Student: What is the target, and where does the binder sit on it?

Tutor: It is an antibiotic biosynthesis monooxygenase from Pseudomonadota. The binder, a nanobody, is modelled against a helical stretch and the loop that follows it. All structures and effects on binding discussed here are computed rather than measured.

Student: Here are the starting sequences, each numbered sequentially rather than by an antibody scheme.

Target: MIYEIALLPVHKEYVERFSCAFAEVALLLSRAKGYGGHLLARGVETPELFNLIVRWESLEDHTPGFEASEDHLTFMTGLQKYFSEEPRVYHIEGEGESFDTDDDMSSAVRTGNASASRGLWR

Nanobody: EVQLVESGGGLVQPGGSLTLSCAASGFIFSDEVMAWYRQAPGKKRELVAGITDRGWRSYMDSVKGRFTISRDNAKNSVYLQMNSLRAEDTAVYYCATPLTDGRTFSLVWGQGTLVTVSS

This is the structural model for those sequences.
């Protein structure tokens, strides 16, 4: 299982609105081939830095699959105005998930030094 | 009426260069993501490069280091500088932008410009 980690820096004036903005385009992400769920999380130490974690069946389903799609272009158009800096995206591989949760999300994420994605939208 | 008009395609030798242009009208150009796509015969249309309103650029892997997307908001234009052209770059190139009716986005496409890389 591959997890995309997207670090999304958001302008201070939009922090309270960003979750709604994301919700307006979330279907474009959730209908992508190989999509296995996501978590959009607001930073605790830095509330302007959102984290988007996405499960993918394979790396290729995200990059180049989703990232080369027309849906991805539309997804980015819906979100670009909220970003204060260029997002950073990297990938990690989940091996043993050990979260105690009631939602069927397998969100155990192993910490690692992931390479930046190959010049894709960040 | 929204329009995207591509130009600058042509026949070029391998290793050569071309600059594609896309003139946009009928929307607020400076607010939108712009992209170049291409479609080779018998292949699916693929994203080549994109540029955000703030000029953040992205490229497909096979064109990185050879192609540069840019925009000129004063001229409502987006450009694709193509260097070190290869036979596999032969395709019809399309300019595109996602536009909204306030509820959903749909892509608007130009008519395309043909690039042929042949010795």
């Amino acid at each position: 299982m591959i997890y995309e980690i997207a670090l999304l820096p958001v302008h201070k004036e939009y922090v309270e609105r960003f979750s709604c903005a994301f919700a307006e385009v979330a279907l474009l992400l959730s209908r992508a081939k190989g999509y296995g769920g996501h978590l959009l999380a607001r930073g605790v130490e830095t509330p302007e830095l959102f984290n988007l974690i996405v499960r993918w069946e394979s790396l290729e389903d995200h990059t180049p699959g989703f990232e080369a799609s027309e849906d991805h272009l539309t997804f980015m158009t819906g979100l670009q105005k909220y970003f204060s800096e260029e997002p950073r995206v990297y990938h990690i591989e989940g091996e043993g998930e050990s979260f105690d949760t009631d939602d069927d999300m397998s969100s155990a994420v192993r910490t690692g030094n992931a390479s930046a994605s190959r010049g894709l939208w960040r | 009426e929204v329009q995207l008009v591509e130009s600058g395609g042509g026949l070029v030798q391998p290793g050569g260069s071309l600059t594609l242009s896309c003139a946009a009208s009928g929307f607020i150009f400076s607010d939108e993501v712009m992209a170049w796509y291409r479609q080779a015969p018998g292949k699916k249309r693929e994203l080549v490069a994109g540029i955000t309103d703030r000029g953040w650029r992205s490229y497909m892997d096979s064109v990185k280091g050879r192609f540069t997307i840019s925009r000129d908001n004063a001229k409502n234009s987006v450009y694709l500088q193509m260097n070190s052209l290869r036979a596999e770059d032969t395709a019809v190139y399309y300019c595109a932008t996602p536009l909204t009716d306030g509820r959903t986005f749909s892509l608007v496409w130009g008519q395309g410009t043909l690039v042929t890389v042949s010795s």

What touches what at the outset?

Tutor: The binder's CDR1 and CDR3 loops meet the target helix around Leu73 and Thr77, CDR2 reaches the target stretch from Gln80 to Pro87, and framework residues cover target Ala68 and Glu70. Each candidate is built on the best design so far, the reference, and compared with it.

Student: What does R54L do in the binder's CDR2?

Tutor: It gives a predicted loss. Binder Arg54 hydrogen-bonds to the backbone of target Gln80 and Phe83, which a leucine side chain cannot do. That is the likely cost, though the candidate has no reliable pose to inspect.

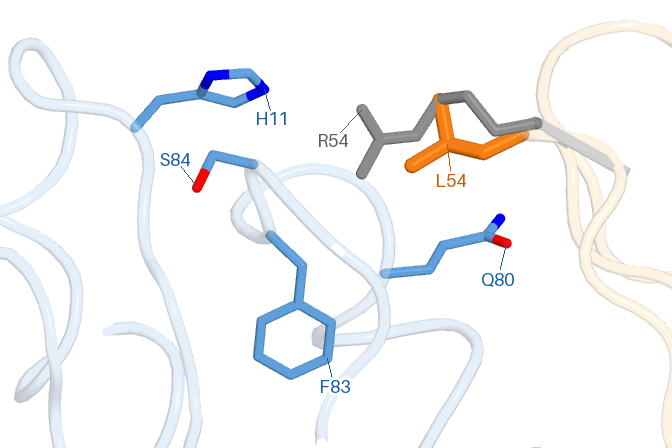
R54L overlaid on the reference pose near target Gln80 and Phe83, with the old side chain gray, the new one orange and target residues blue. Dashes in these pictures mark polar contacts in a single prediction; the discussion ignores those that don't recur across predictions.

Student: And A35N in CDR1 with W56P in CDR2?

Tutor: Computed binding goes down. In the reference, binder Ala35 touches target Leu73, and binder Trp56 lies across target Phe83, Glu85, Glu86 and Pro87. The new arrangement is uncertain, and either a polar group beside leucine or the missing aromatic ring could be responsible.

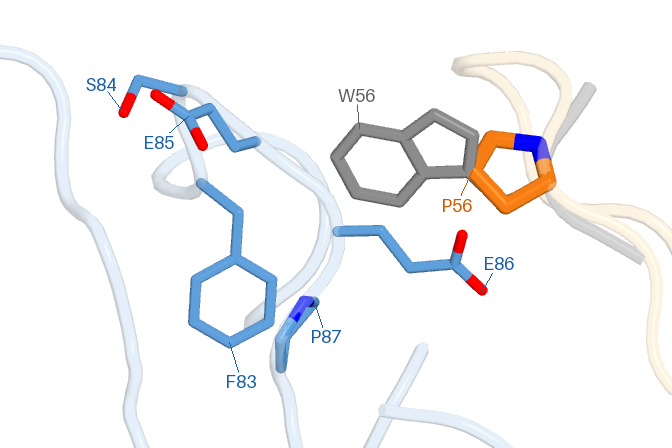
W56P overlaid on the reference pose beside the target loop from Phe83 to Pro87.

Student: How does S58R, also in CDR2, fare?

Tutor: It comes out about level in the prediction, so the reference stays. Binder Ser58 rests against target Leu120 and Trp121; arginine instead meets target His72 and forms a salt bridge with target Glu67. Binder Val33 also loses target Trp121, so the new contacts may simply offset the old.

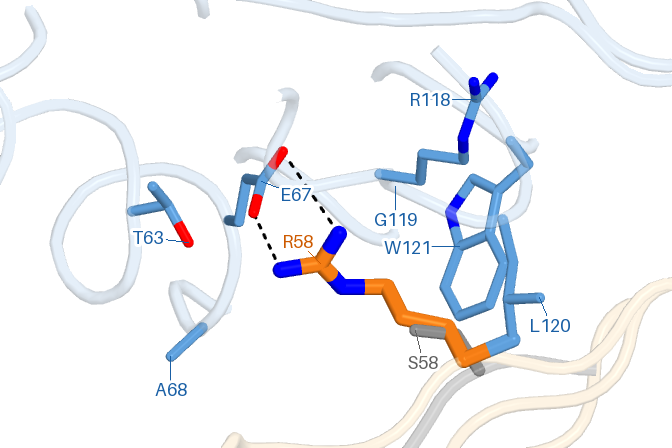
S58R with target Glu67, Ala68, Leu120 and Trp121.

Student: What about D53E in the same loop?

Tutor: It is predicted to weaken binding. Binder Asp53 sits against target Gln80 and hydrogen-bonds to it through its own backbone. Glutamate keeps the charge, so its extra length may be the difficulty, but its placement is too uncertain to tell.

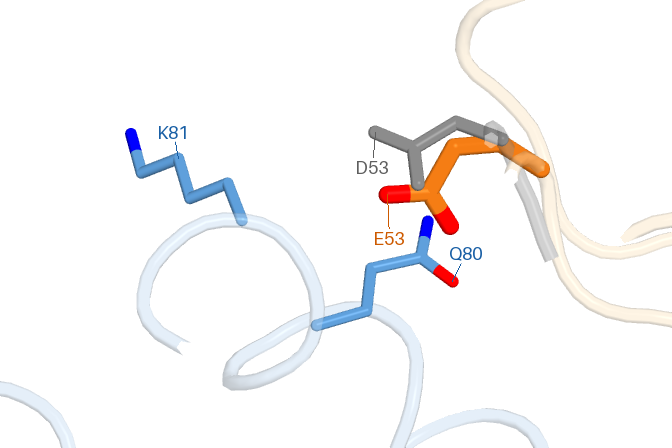
D53E beside target Gln80 and Lys81.

Student: In CDR3, what happens with P98H?

Tutor: That candidate comes out behind in the prediction. Binder Pro98 nestles against target Leu73, Thr74 and Thr77. No dependable pose emerges for histidine, whose larger, more polar ring may fit this helix face poorly.

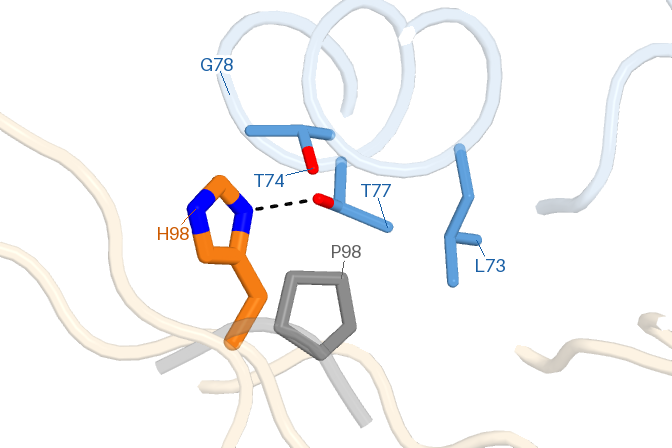
P98H with target Leu73, Thr74 and Thr77.

Student: Back in CDR2, what does D53L give?

Tutor: A predicted loss, with no trustworthy structure. Leucine replaces the carboxylate of binder Asp53 with hydrocarbon, which plausibly makes a poorer neighbour for the amide of target Gln80.

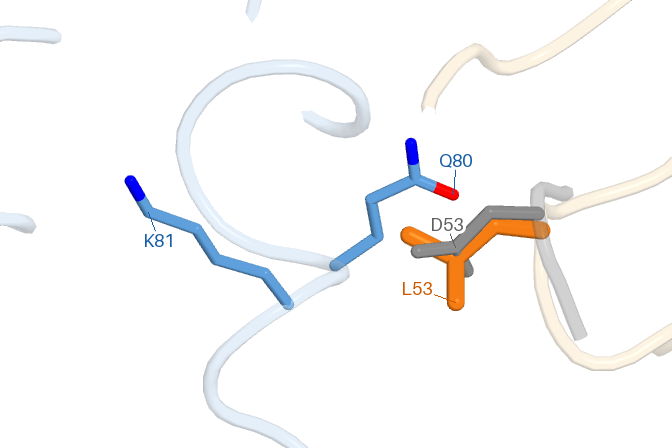
D53L beside target Gln80 and Lys81.

Student: Suppose R54W and S58L come together?

Tutor: Computed binding falls. Tryptophan probably cannot reproduce the bonds from binder Arg54 to the target backbone, while leucine adds bulk where binder Ser58 meets target Leu120 and Trp121. The new contacts are unresolved, and neither substitution can be blamed alone.

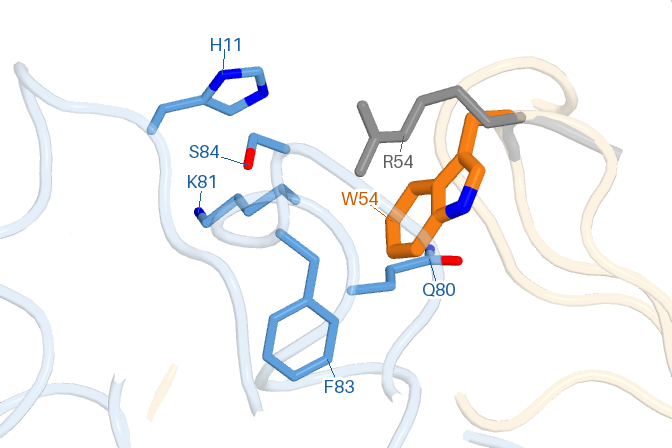
R54W overlaid on the reference pose near target Gln80, Phe83 and Ser84.

Student: And I51D, at the start of CDR2?

Tutor: It falls behind in the prediction. Binder Ile51 only grazes target Trp121, and the candidate cannot be placed reliably, so contacts do not explain this. Perhaps a charge disturbs the nanobody's own packing.

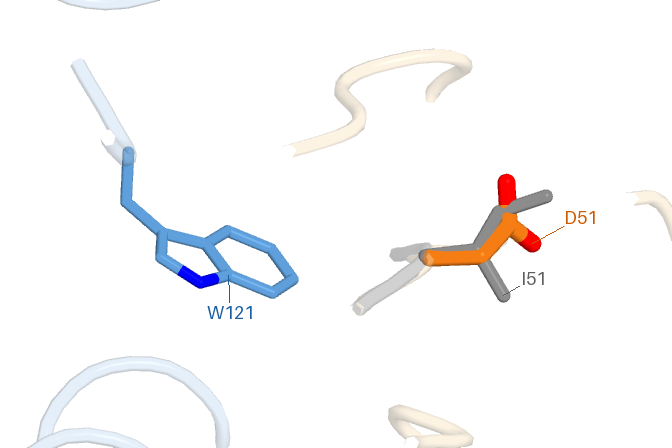
I51D overlaid on the reference pose near target Trp121.

Student: What about V33I in CDR1 with S58K?

Tutor: The pair is predicted to strengthen binding and becomes the reference. Like valine, binder Ile33 touches target Leu73, Thr77 and Gln80, but it exchanges target Trp121 for Met76. Binder Lys58 leaves target Leu120 and Trp121 to lie against Glu67 and hydrogen-bond to its backbone, and binder Met60 picks up target Ala68. Fuller coverage of the helical site may explain the result, though the credit cannot be divided.

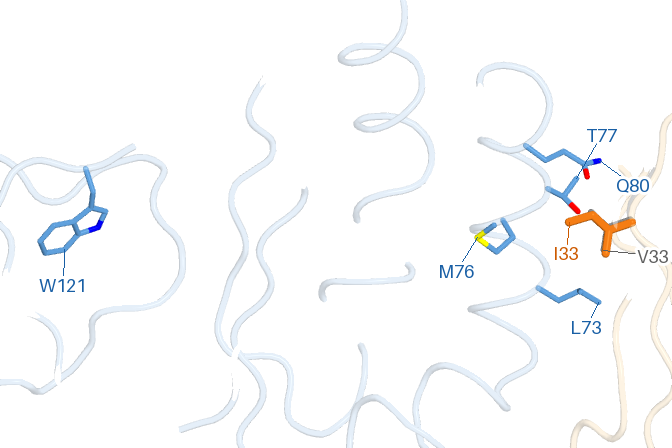
V33I with target Leu73, Met76, Thr77, Gln80 and Trp121.

Student: How do A35I in CDR1 and F105N in CDR3 compare with that?

Tutor: They bring a large predicted loss. In the reference, binder Ala35 meets target Leu73, and binder Phe105 covers target Thr74, Thr77 and Gly78. Isoleucine may crowd a tight spot, or asparagine may supply too little nonpolar surface; without a credible pose, both remain guesses.

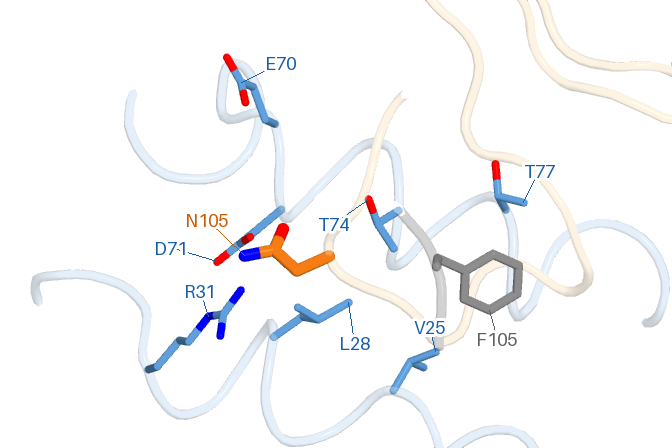
F105N overlaid on the reference pose near target Val25, Thr74 and Thr77.

Student: What of P98I with F105L, both in CDR3?

Tutor: Computed binding goes up sharply, making this the reference. Binder Pro98 touches target Leu73 and Thr77 in the outgoing reference, and isoleucine adds Thr74. Binder Leu105 keeps only target Thr74 from phenylalanine's patch. Elsewhere, binder Trp56 gains target Gln80, binder Ile33 and Leu107 lose target Leu73, and binder Arg45 loses a salt bridge to target Glu70. Branched aliphatic side chains may suit this helix, but such mixed contact changes hardly explain the size of the effect.

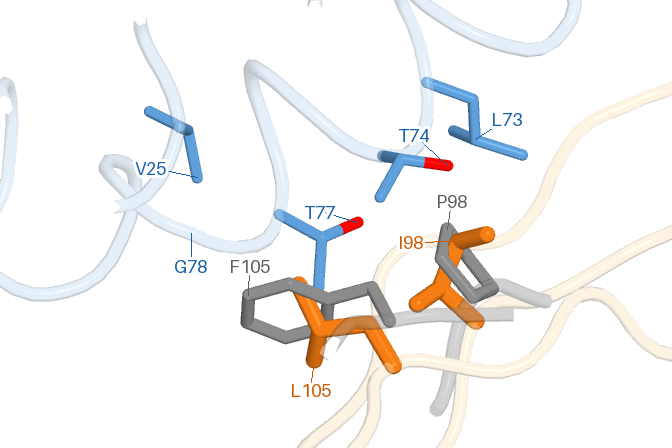
P98I and F105L with target Leu73, Thr74, Thr77 and Gly78.

Student: And if I98V follows?

Tutor: It comes out ahead in the prediction and is carried forward as the reference. Binder Val98 retains target Leu73, Thr74 and Thr77, while binder Ile33 regains target Leu73. Being one carbon smaller, valine may leave its neighbour room to settle against the helix.

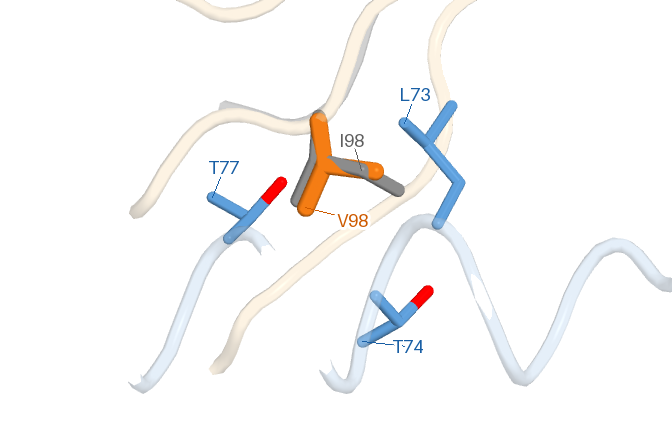
I98V with target Leu73, Thr74 and Thr77.

Student: What does D53H with L105F do?

Tutor: It is predicted to weaken binding. Binder Asp53 hydrogen-bonds to target Gln80; histidine does too, adding a backbone bond and packing. Binder Phe105 spreads beyond target Thr74 to Val25, Thr77 and Gly78, and binder Arg54 gains a bond to the backbone of target Ser84. However, binder Tyr37, Thr52 and Met60 lose their packing against target Glu70, Gln80 and Pro64, respectively. The bulkier pair may gain local contacts at the expense of the overall fit.

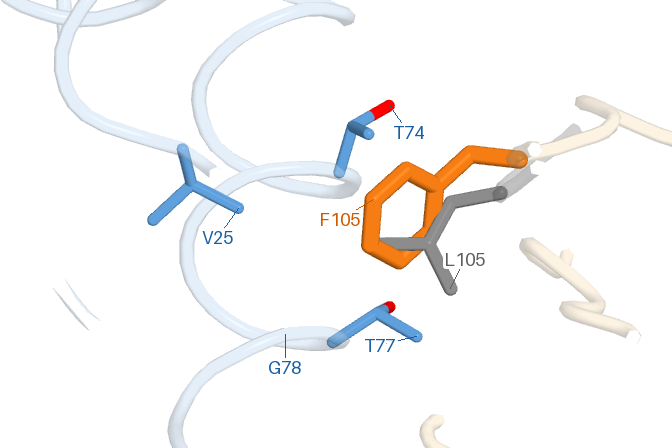
L105F with target Val25, Thr74, Thr77 and Gly78.

Student: How about D53L with W56Y?

Tutor: That lands far behind in the prediction. Binder Leu53 touches target Gln80 without aspartate's hydrogen bond, and binder Tyr56 keeps only target Glu86 from tryptophan's broad patch. Binder Arg54 also loses its bond to target Phe83, and binder Ala35 leaves target Leu73. New hydrogen bonds, from binder Asp31 to target Gln80 and binder Thr52 to target Glu86, apparently fail to compensate.

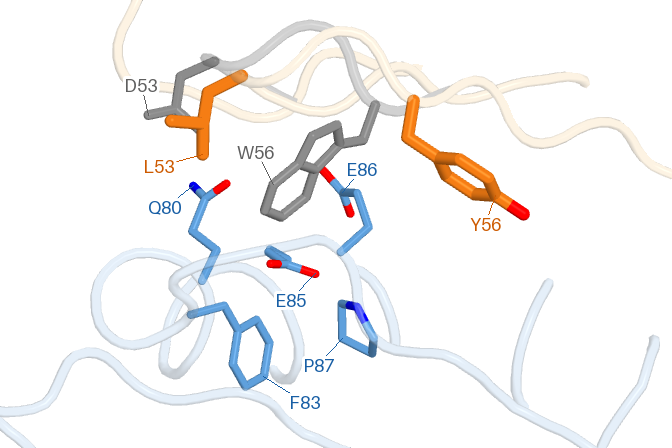
W56Y and D53L with target Gln80, Phe83, Glu86 and Pro87.

Student: And D53F with R57T, both in CDR2?

Tutor: Computed binding goes down. Binder Phe53 leans on target Gln80 and Lys81 but lacks the hydrogen bond, and binder Thr52 loses target Gln80. Binder position 57 only brushes target Glu86 either way. The contacts point toward the phenylalanine, though this pair cannot establish that.

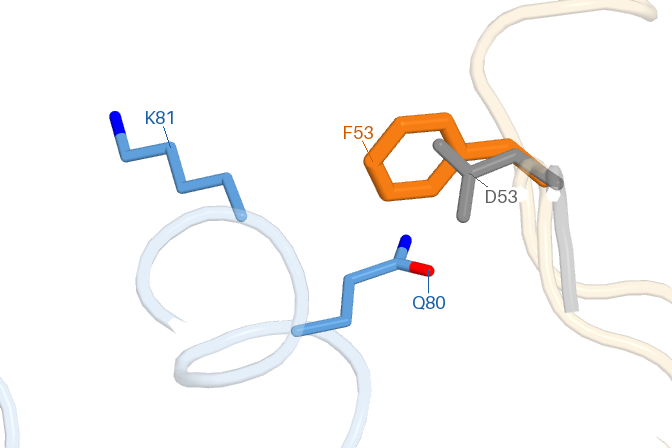
D53F beside target Gln80 and Lys81.

Student: What happens with R54G and R57H?

Tutor: The predicted loss is large. Binder Gly54 makes no lasting contact where arginine bonds to the backbone of target Gln80 and Phe83, and binder Met60 loses target Pro64. Binder His57, like the arginine it replaces, scarcely reaches target Glu86. The missing bonds and a more flexible loop are plausible causes, but R57H may contribute.

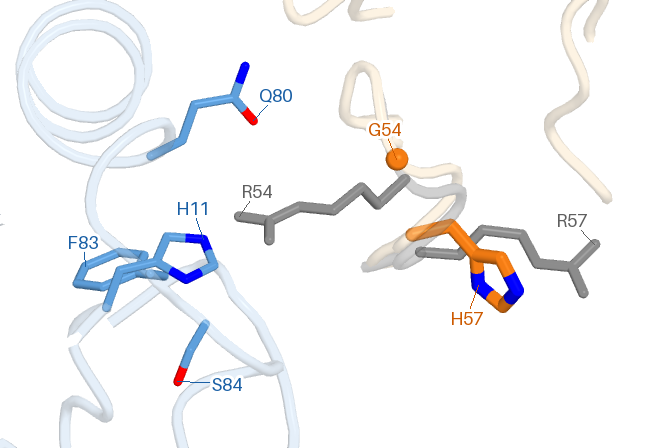
R54G and R57H with target His11, Gln80, Phe83 and Ser84.

Student: What does W56H do by itself?

Tutor: Computed binding drops steeply. Binder Trp56 spans target Gln80, Phe83, Glu85, Glu86 and Pro87, whereas histidine reaches only Glu86. Binder Leu47 also loses its backbone bond to target Ala68, and binder Thr52 and Lys58 lose packing against target Gln80 and Glu67, respectively. The broad indole ring seems both to cover the target loop and to steady the wider interface.

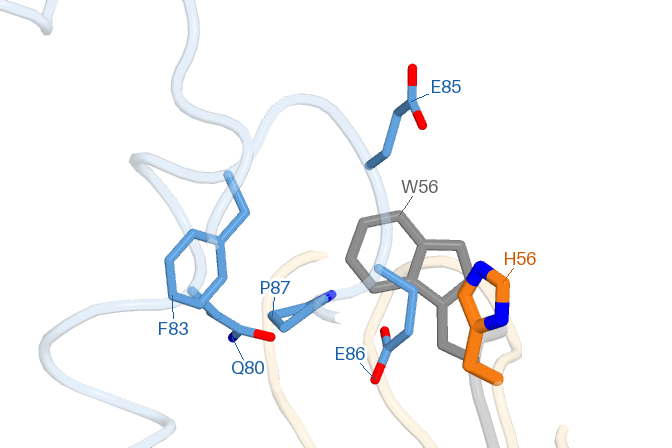
W56H with target Gln80, Phe83, Glu85, Glu86 and Pro87.

Student: And D53Y by itself?

Tutor: It comes out behind in the prediction. Tyrosine rests against target Gln80 without the hydrogen bond made by binder Asp53. Binder Arg54 gains a bond to the backbone of target Ser84, but that seems insufficient to make up for losing the short polar side chain.

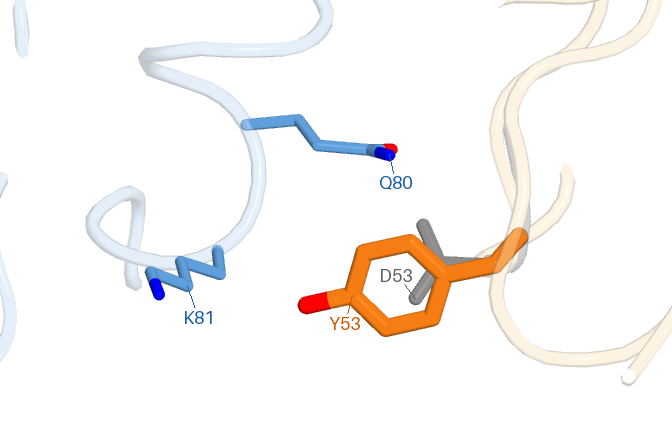
D53Y beside target Gln80 and Lys81.

Student: Which candidate ranks highest overall?

Tutor: The one carrying V33I, S58K, P98V and F105L relative to the start. It shows a large predicted gain over the starting nanobody, and its interface is modelled with confidence.

Its sequence: EVQLVESGGGLVQPGGSLTLSCAASGFIFSDEIMAWYRQAPGKKRELVAGITDRGWRKYMDSVKGRFTISRDNAKNSVYLQMNSLRAEDTAVYYCATVLTDGRTLSLVWGQGTLVTVSS

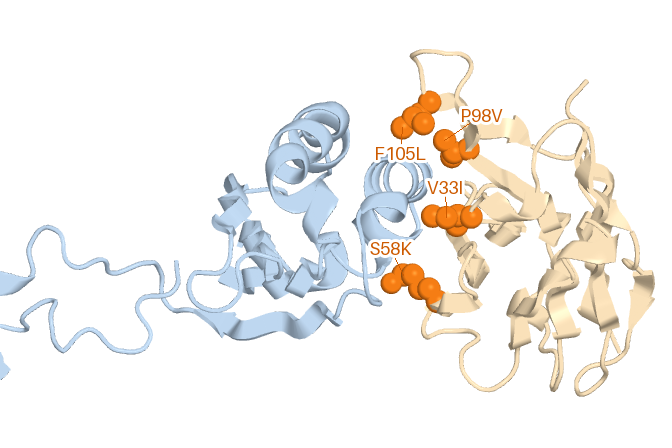
The whole final complex, with the target pale blue, the binder pale orange and side chains that differ from the start as orange spheres.

Student: So what does this target want from a binder?

Tutor: Along the target stretch from Gln80 to Pro87, the predictions favor a broad aromatic ring at binder Trp56, a long hydrogen-bond donor reaching the target backbone at binder Arg54, and a short polar side chain at binder Asp53. Each is supported by a predicted loss when replaced alone.

Against the target helix from Leu73 to Thr77, they favor modest nonpolar side chains: binder Ile33, Ala35, Val98 and Leu105. Only position 98 is varied alone, so the evidence is firmest there. Binder Lys58 forms a salt bridge with target Glu67 in the final model, though arginine makes that pairing without a predicted gain. Binder Tyr37, Leu47, Met60, Leu107 and Trp109 complete the interface around target Pro64 to Glu70, but no candidate varies them.

The predictions argue against shrinking binder Trp56, removing the donors of Arg54, making Asp53 longer or hydrophobic, or putting aspartate at binder position 51 or histidine at 98. They favor judging the whole interface, since extra contacts at one position can come with losses elsewhere.